# Mutating a nanobody against Cas2

The target is the bacterial CRISPR-associated endoribonuclease Cas2.

Target sequence: MKPNSWRTMWVVAMFDLPVQTKAARQRYARFRKLLLENGFGQLQYSVYIRHCSSFARAQALVERIGPCAPKDGHVLFFFLTDKQYGMTREFFGPKTAHLRPKIPAQIELF

Starting nanobody, numbered sequentially along the chain: QVQLQESGGGLVQAGGSLRLSCAASGNNLRNNTNGWYRQAPGKEREFVAAIHTRGFTTYADSVKGRFTISRDNAKNTVYLQMNSLKPEDTAVYYCASNFGRYWGQGTQVTVSS

In silico complex, binder last:
Amino acid sequence: MKPNSWRTMWVVAMFDLPVQTKAARQRYARFRKLLLENGFGQLQYSVYIRHCSSFARAQALVERIGPCAPKDGHVLFFFLTDKQYGMTREFFGPKTAHLRPKIPAQIELF
Amino acid sequence: QVQLQESGGGLVQAGGSLRLSCAASGNNLRNNTNGWYRQAPGKEREFVAAIHTRGFTTYADSVKGRFTISRDNAKNTVYLQMNSLKPEDTAVYYCASNFGRYWGQGTQVTVSS
Repeated sequence: MKPNSWRTMWVVAMFDLPVQTKAARQRYARFRKLLLENGFGQLQYSVYIRHCSSFARAQALVERIGPCAPKDGHVLFFFLTDKQYGMTREFFGPKTAHLRPKIPAQIELF
Repeated sequence: QVQLQESGGGLVQAGGSLRLSCAASGNNLRNNTNGWYRQAPGKEREFVAAIHTRGFTTYADSVKGRFTISRDNAKNTVYLQMNSLKPEDTAVYYCASNFGRYWGQGTQVTVSS
């Protein structure tokens, strides 16, 4: 039995992309759309997550999407097992449990 | 503390549909990442679907387009709508809360050919 190559994987995309100009916001919106079209869901502001059926599939996804990163940005991809994903713990401030920092209204930024 | 109760499992023919429910007591589902996992006999438990705190959903590739996870905060309940069922979907389905901190006892889904 091959270790790790048969395990399911979560892919976490974390990015720091400029939004100061209209052109930068358009590149941001295009990259975000690309992630969503490739099965990522938004976990937090600039943090996107997708489940893959194997490590090999997760690597192939990253190799396909990574080169599409905006020229003015920085994108990281982390790999988590299902076990590591399940160990996640969330904490909320007393008055902000459901008001955690919202993603700025994308329409208002563009 | 947190208690999760799955319901809605059963026997269904291939191509059919089922809707699973996961009712929670104790903790509130609205501010947690909830999910469904499944385990077939002799296999490892596998991810099926999640609905995250902010309402975004994620699916395993094998169920995308056929299954839909949703949440009713007023009823403190998470649902898994399963359409176009295949024999390969036969498993015990488990509800998870807080990513994977709390688990229900499971509900059997059996899809006959």

All structures here are computed rather than measured, so read every effect on binding as a prediction.

## 1. T53R+N98Y

T53R+N98Y is predicted to diminish binding sharply relative to the starting nanobody. Thr53 in CDR2 originally hydrogen-bonds to target Glu90 and rests against Phe92, while Asn98 in CDR3 only grazes target Thr88 and Arg89. The candidate cannot be placed reliably on Cas2. Either larger side chain might crowd this patch, and neither is kept.

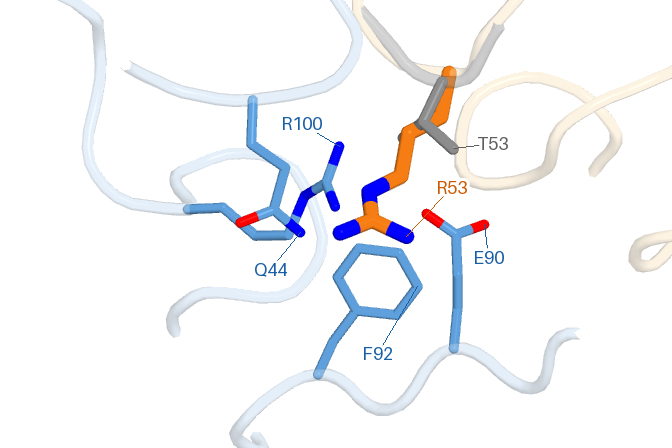
T53R overlaid on the earlier pose, with the old side chain gray, the new one orange, and target Gln44, Glu90, Phe92 and Arg100 blue. Each close-up shows one of several predicted models, with close polar atoms joined by dashes; the discussion ignores those that don't recur across predictions.

## 2. N32R+R54Q

With N32R+R54Q, predicted affinity falls steeply. In the starting design, Asn32 in CDR1 brushes target Glu90, and Arg54 in CDR2 skims target Leu43, Gln44, Tyr45 and Pro101. These faint contacts do not explain the loss, and the candidate has no dependable pose to inspect. The starting design stays.

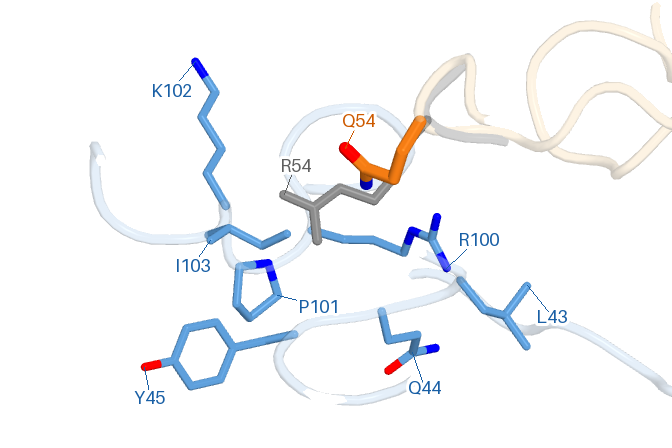
R54Q superimposed on the earlier pose, near target Leu43, Gln44, Tyr45 and Pro101.

## 3. R54L+T58V+Y59T

R54L+T58V+Y59T, all in CDR2, is predicted to boost binding. Leu54 settles against target Gln44, which the arginine hardly reached. Val58 keeps threonine's contacts with target Trp10 and Arg50 and adds Ile49, while Thr59 gives up tyrosine's glancing contact with target His51. Better nonpolar packing is a plausible cause, though no single mutation can take the credit. This becomes the best design so far.

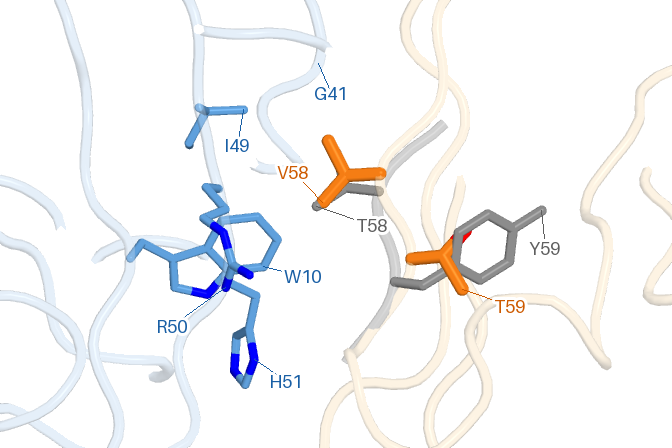
T58V+Y59T beside target Trp10, Ile49, Arg50 and His51.

## 4. G55E+V58D+F99Q

G55E+V58D+F99Q is a far poorer predicted binder than candidate 3, and no convincing complex emerges. Binder Gly55 has no stable contact to lose, but Val58 lies against target Trp10, Ile49 and Arg50, and Phe99 in CDR3 covers target Leu43, Tyr85, Gly86, Thr88 and Glu90. Putting charged or polar groups into these partly hydrophobic sites probably costs both packing and favorable interactions with water.

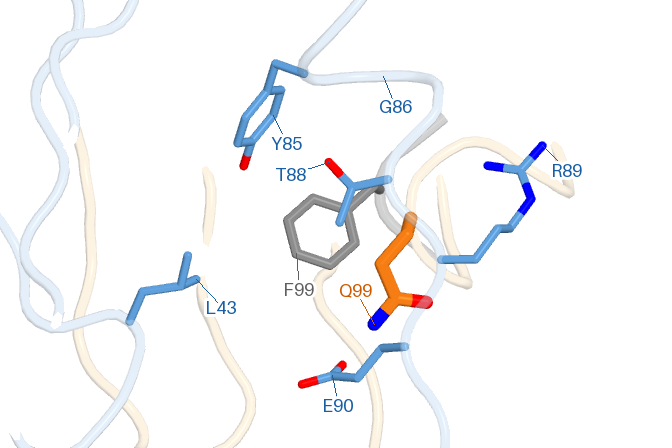
F99Q laid over the earlier pose, among target Leu43, Tyr85, Gly86, Thr88 and Glu90.

## 5. H52F+V58T

Predicted affinity rises when H52F+V58T is added to candidate 3. In CDR2, His52 packs only against target Leu43, whereas Phe52 also reaches Gly41 and Ile49, a surface that should suit a nonpolar ring. The restored Thr58 retains target Trp10 and trades Ile49 and Arg50 for a hydrogen bond to the Gly39 backbone.

Elsewhere, binder Lys64 no longer sits near the like-charged target Arg50, although binder Gly100 loses a backbone hydrogen bond to target Gly86. Both mutations are carried forward.

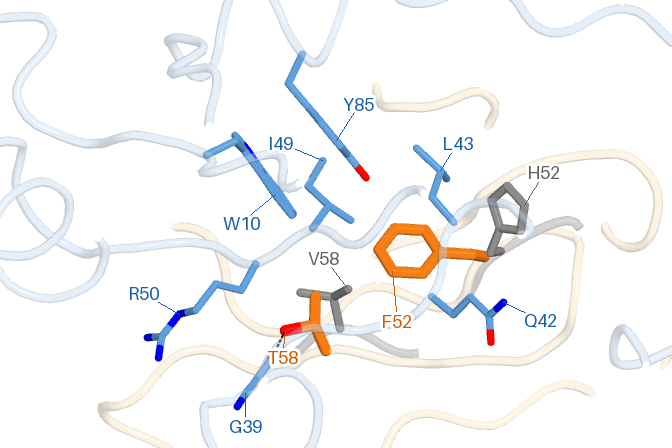
H52F+V58T with target Trp10, Gly39, Leu43, Ile49 and Arg50.

## 6. T53L+L54R+T59Y

T53L+L54R+T59Y is predicted to bind more weakly than candidate 5. Binder Leu53 still touches target Phe92 but has no hydroxyl to bond with Glu90. Binder Arg54 exchanges leucine's packing against target Gln44 and Pro104 for a salt bridge to Glu108, and position 59 makes no lasting contact either way. The new salt bridge apparently fails to cover the losses.

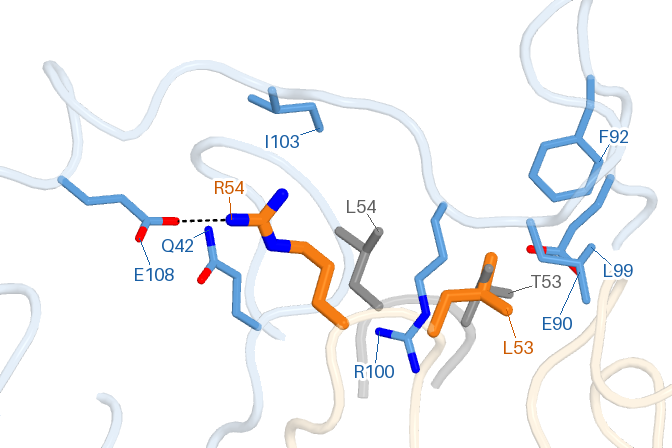
T53L+L54R with target Glu90, Phe92 and Glu108.

## 7. T58N

T58N alone reduces predicted binding. Binder Asn58 keeps the contacts with target Trp10 and Gly39, and adds packing against Arg50 and hydrogen bonds to the Ile49 and His51 backbones. Those gains do not explain the result. Burying an amide may cost more than its bonds repay, and binder Lys64 again approaches target Arg50. Candidate 5 remains the best design so far.

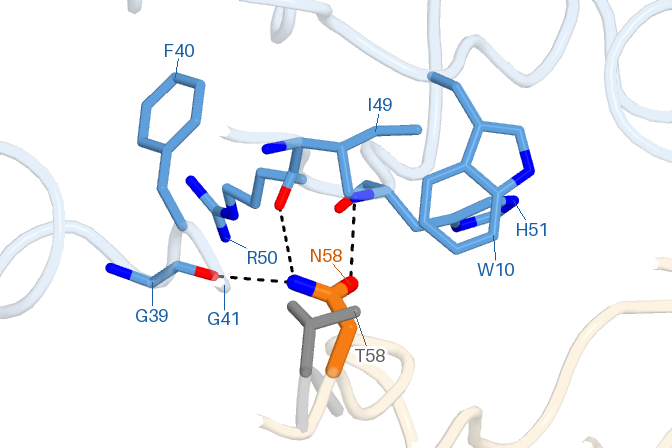
T58N among target Trp10, Gly39, Ile49, Arg50 and His51.

## 8. N31S

With N31S in CDR1, the nanobody is predicted to bind more tightly than candidate 5. Asn31 leans on target Arg100, whereas the shorter Ser31 hydrogen-bonds to target Glu90. Binder Leu29 and Asn32 now both meet target Pro101, and Asn32 bonds to the backbone of target Leu99. Serine seems to let the whole loop seat better, although binder Arg101 stops packing against target Arg89. This is now the best design so far.

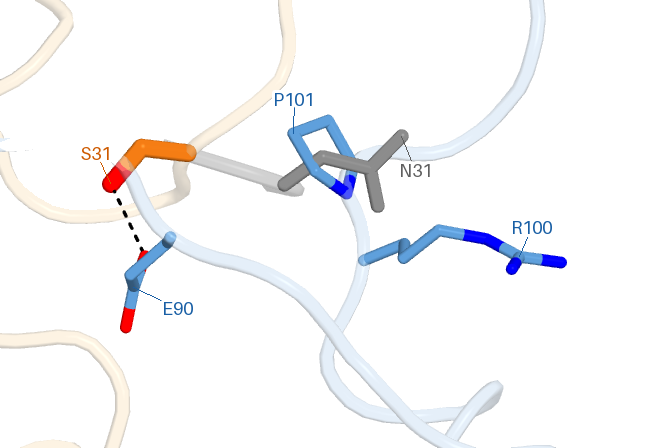
N31S near target Glu90, Arg100 and Pro101.

## 9. S31G+T57I

Predicted affinity falls with S31G+T57I. Binder Gly31 lacks the hydroxyl that bonds to target Glu90, and its neighbors loosen too: Leu29 leaves target Pro101, and Asn32 loses its bond to target Leu99. Position 57 in CDR2 only brushes target Phe40 and Gly41 with either side chain, making the glycine the likelier cause. Candidate 8 stands.

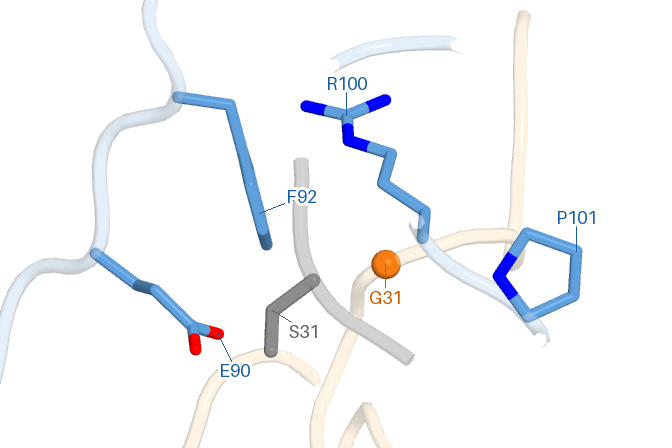
S31G with target Glu90, Phe92, Arg100 and Pro101.

## 10. N32L+F52Y+F99L

N32L+F52Y+F99L is predicted to diminish binding greatly, and its position on Cas2 is uncertain. The mutations remove the CDR1 amide that sits by target Leu99, add a hydroxyl to the ring facing target Trp10, Gly41, Leu43 and Ile49, and take away the CDR3 ring beside target Tyr85. Any of the three could contribute.

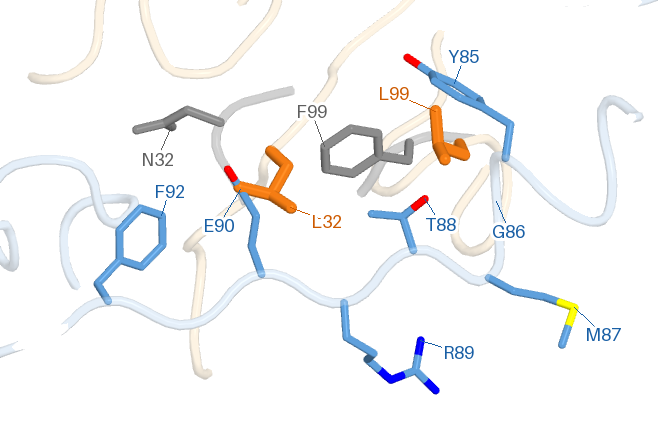
N32L+F99L overlaid on the earlier pose, with target Tyr85, Gly86, Thr88, Glu90 and Phe92.

## 11. F99V

F99V by itself makes a much poorer predicted binder than candidate 8. Binder Val99 keeps target Tyr85 and picks up Trp10 and Asp82, but loses Leu43, Thr88, Glu90 and the backbone hydrogen bond with Gly86. Binder Ser31 and Asn32 lose their hydrogen bonds as well, while Thr33 and Tyr37 form new ones to target Tyr85 and Asp82, respectively. The large ring appears to anchor the surrounding interface in a way that valine cannot.

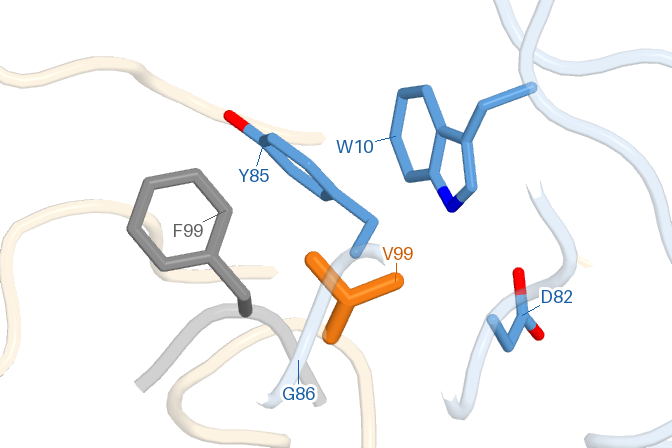
F99V with the old binder laid onto the new pose, beside target Trp10, Asp82, Tyr85 and Gly86.

## 12. N98R

Predicted binding is reduced by N98R. In CDR3, Asn98 scarcely reaches target Gly86, and Arg98 only grazes target Thr88. The nanobody shifts, however, and CDR1 loses contacts with target Glu90, Leu99 and Pro101, so the cost looks indirect. Asn98 stays.

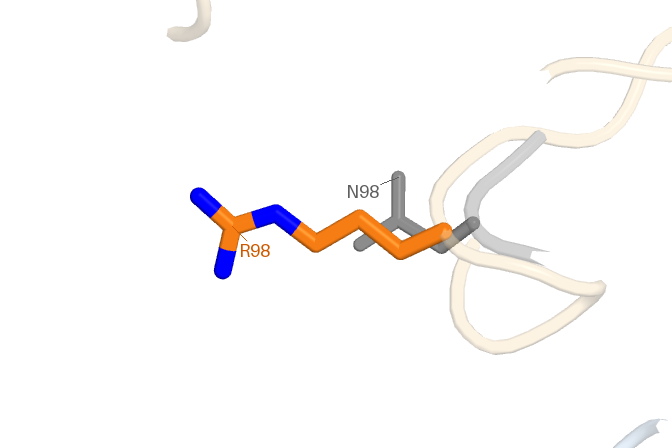
N98R, with no target residue near enough to draw.

## 13. N32Y+L54R

N32Y+L54R is predicted to bind more weakly than candidate 8. Binder Tyr32 lies against target Glu90 and Phe92 instead of Leu99 and Pro101, and binder Arg54 swaps leucine's packing on target Leu99 for marginal contacts. Binder Thr33 gains hydrogen bonds to target Glu90 as Ser31 loses its own. The rearranged loop seems a poor exchange for the hold on target Leu99.

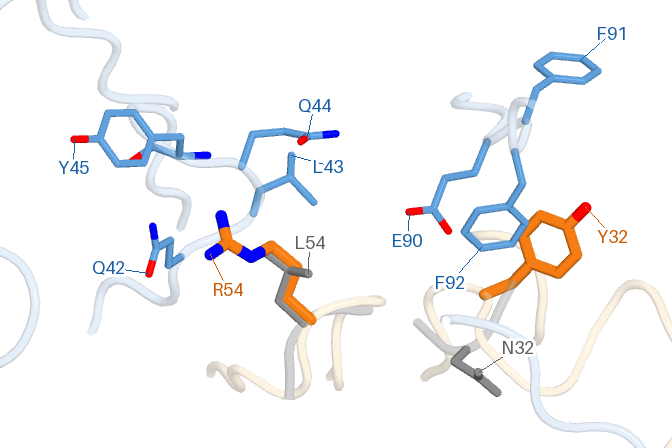
N32Y+L54R with target Gln42, Leu43, Gln44, Tyr45, Glu90 and Phe92.

## 14. S31D+N32Y+T58V

With S31D+N32Y+T58V, predicted affinity falls below that of candidate 8. Binder Asp31 touches target Phe92 rather than bonding to Glu90, whose negative charge may repel it. Binder Tyr32 again moves onto target Glu90 and Phe92, and Val58 gains target Ile49 but forfeits the Gly39 hydrogen bond. The pose shifts, and binder Thr53 also loses target Glu90.

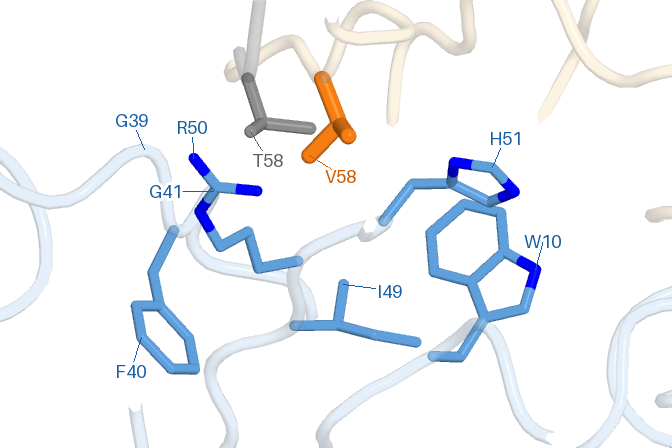
T58V beside target Trp10, Gly39, Ile49 and Arg50.

## 15. S31D+A50G+G100R

S31D+A50G+G100R strongly reduces predicted binding. Binder Asp31 again lacks the bond to target Glu90, and Gly50 in CDR2 drops alanine's light contacts with target Trp10 and Tyr85. Arg100 in CDR3 gains a salt bridge and a hydrogen bond to target Asp82, but the nanobody moves and CDR1 lets go of target Leu99 and Pro101. As in candidate 6, a new ion pair does not appear to compensate.

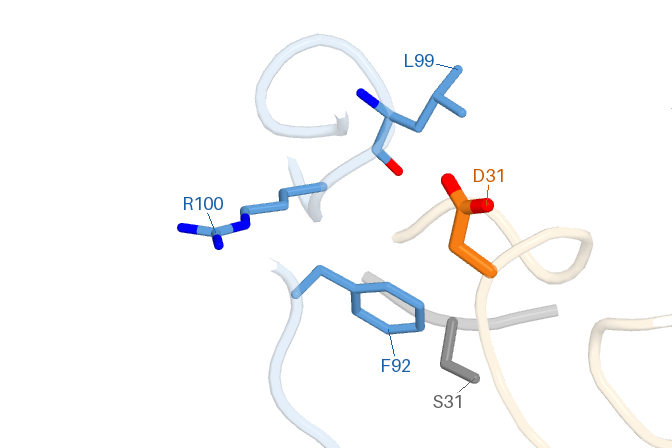
S31D with the old binder superimposed on the new pose, near target Phe92, Leu99 and Arg100.

## 16. N98L

N98L gives a poorer predicted binder than candidate 8. Like asparagine, binder Leu98 hardly meets target Gly86, but neighboring Phe99 loses its packing against target Leu43. Together with N98R, this suggests that Asn98 helps position the binding loops despite making little contact itself.

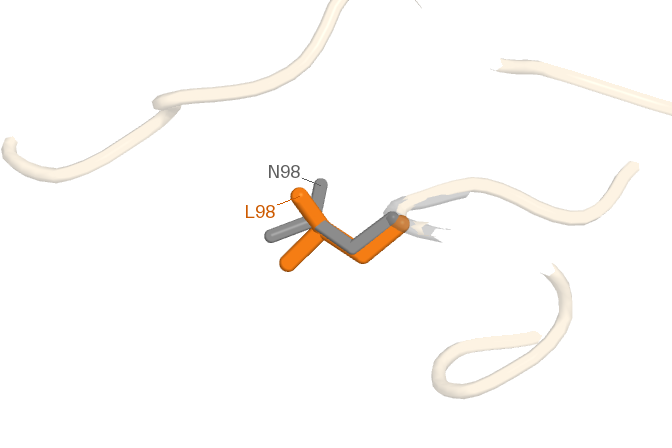
N98L, with no target residue close enough to show.

## The final design and what Cas2 wants

Candidate 8 is the best overall. It carries N31S+H52F+R54L+Y59T and is predicted to bind far more tightly than the starting nanobody, with a confidently modeled interface.

Final sequence: QVQLQESGGGLVQAGGSLRLSCAASGNNLRSNTNGWYRQAPGKEREFVAAIFTLGFTTTADSVKGRFTISRDNAKNTVYLQMNSLKPEDTAVYYCASNFGRYWGQGTQVTVSS

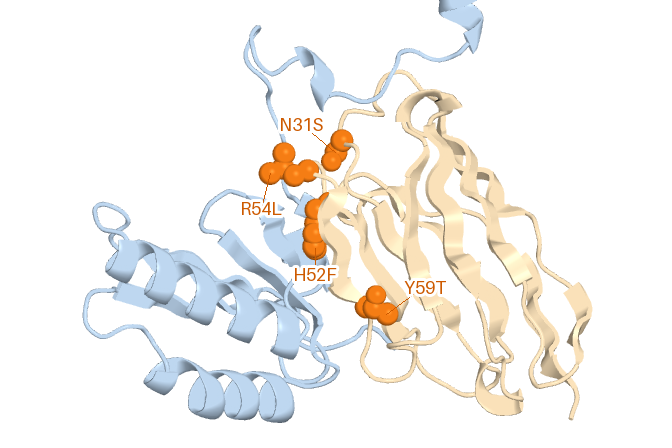
The final complex, with Cas2 pale blue, the nanobody pale orange and the side chains that differ from the start as orange spheres.

The predictions favor aromatic packing around target Trp10, Leu43, Ile49 and Tyr85, supplied by binder Phe47, Phe52 and Phe99. The evidence is clearest for Phe99. Phe52 and the nonpolar Leu54 each arrive with other mutations, as does Thr59, which has no stable contact.

Around that core, they favor small polar side chains on the binder: Ser31 and Thr53 for target Glu90, Asn32 for the target Leu99 backbone, and Thr58 for the target Gly39 backbone. In the framework, Asp61 pairs with target Arg50 and Asn76 bonds to the target Lys102 backbone, though neither is tested by mutation.

The predictions disfavor shrinking binder Phe99, replacing Asn98 with leucine or arginine, and putting asparagine at 58. Candidates with aspartate at 31 or bulky residues at 32 also fare poorly, always in combinations. Extra hydrogen bonds or salt bridges do not guarantee higher predicted affinity, particularly when CDR1 loses its grip on target Glu90, Leu99 and Pro101.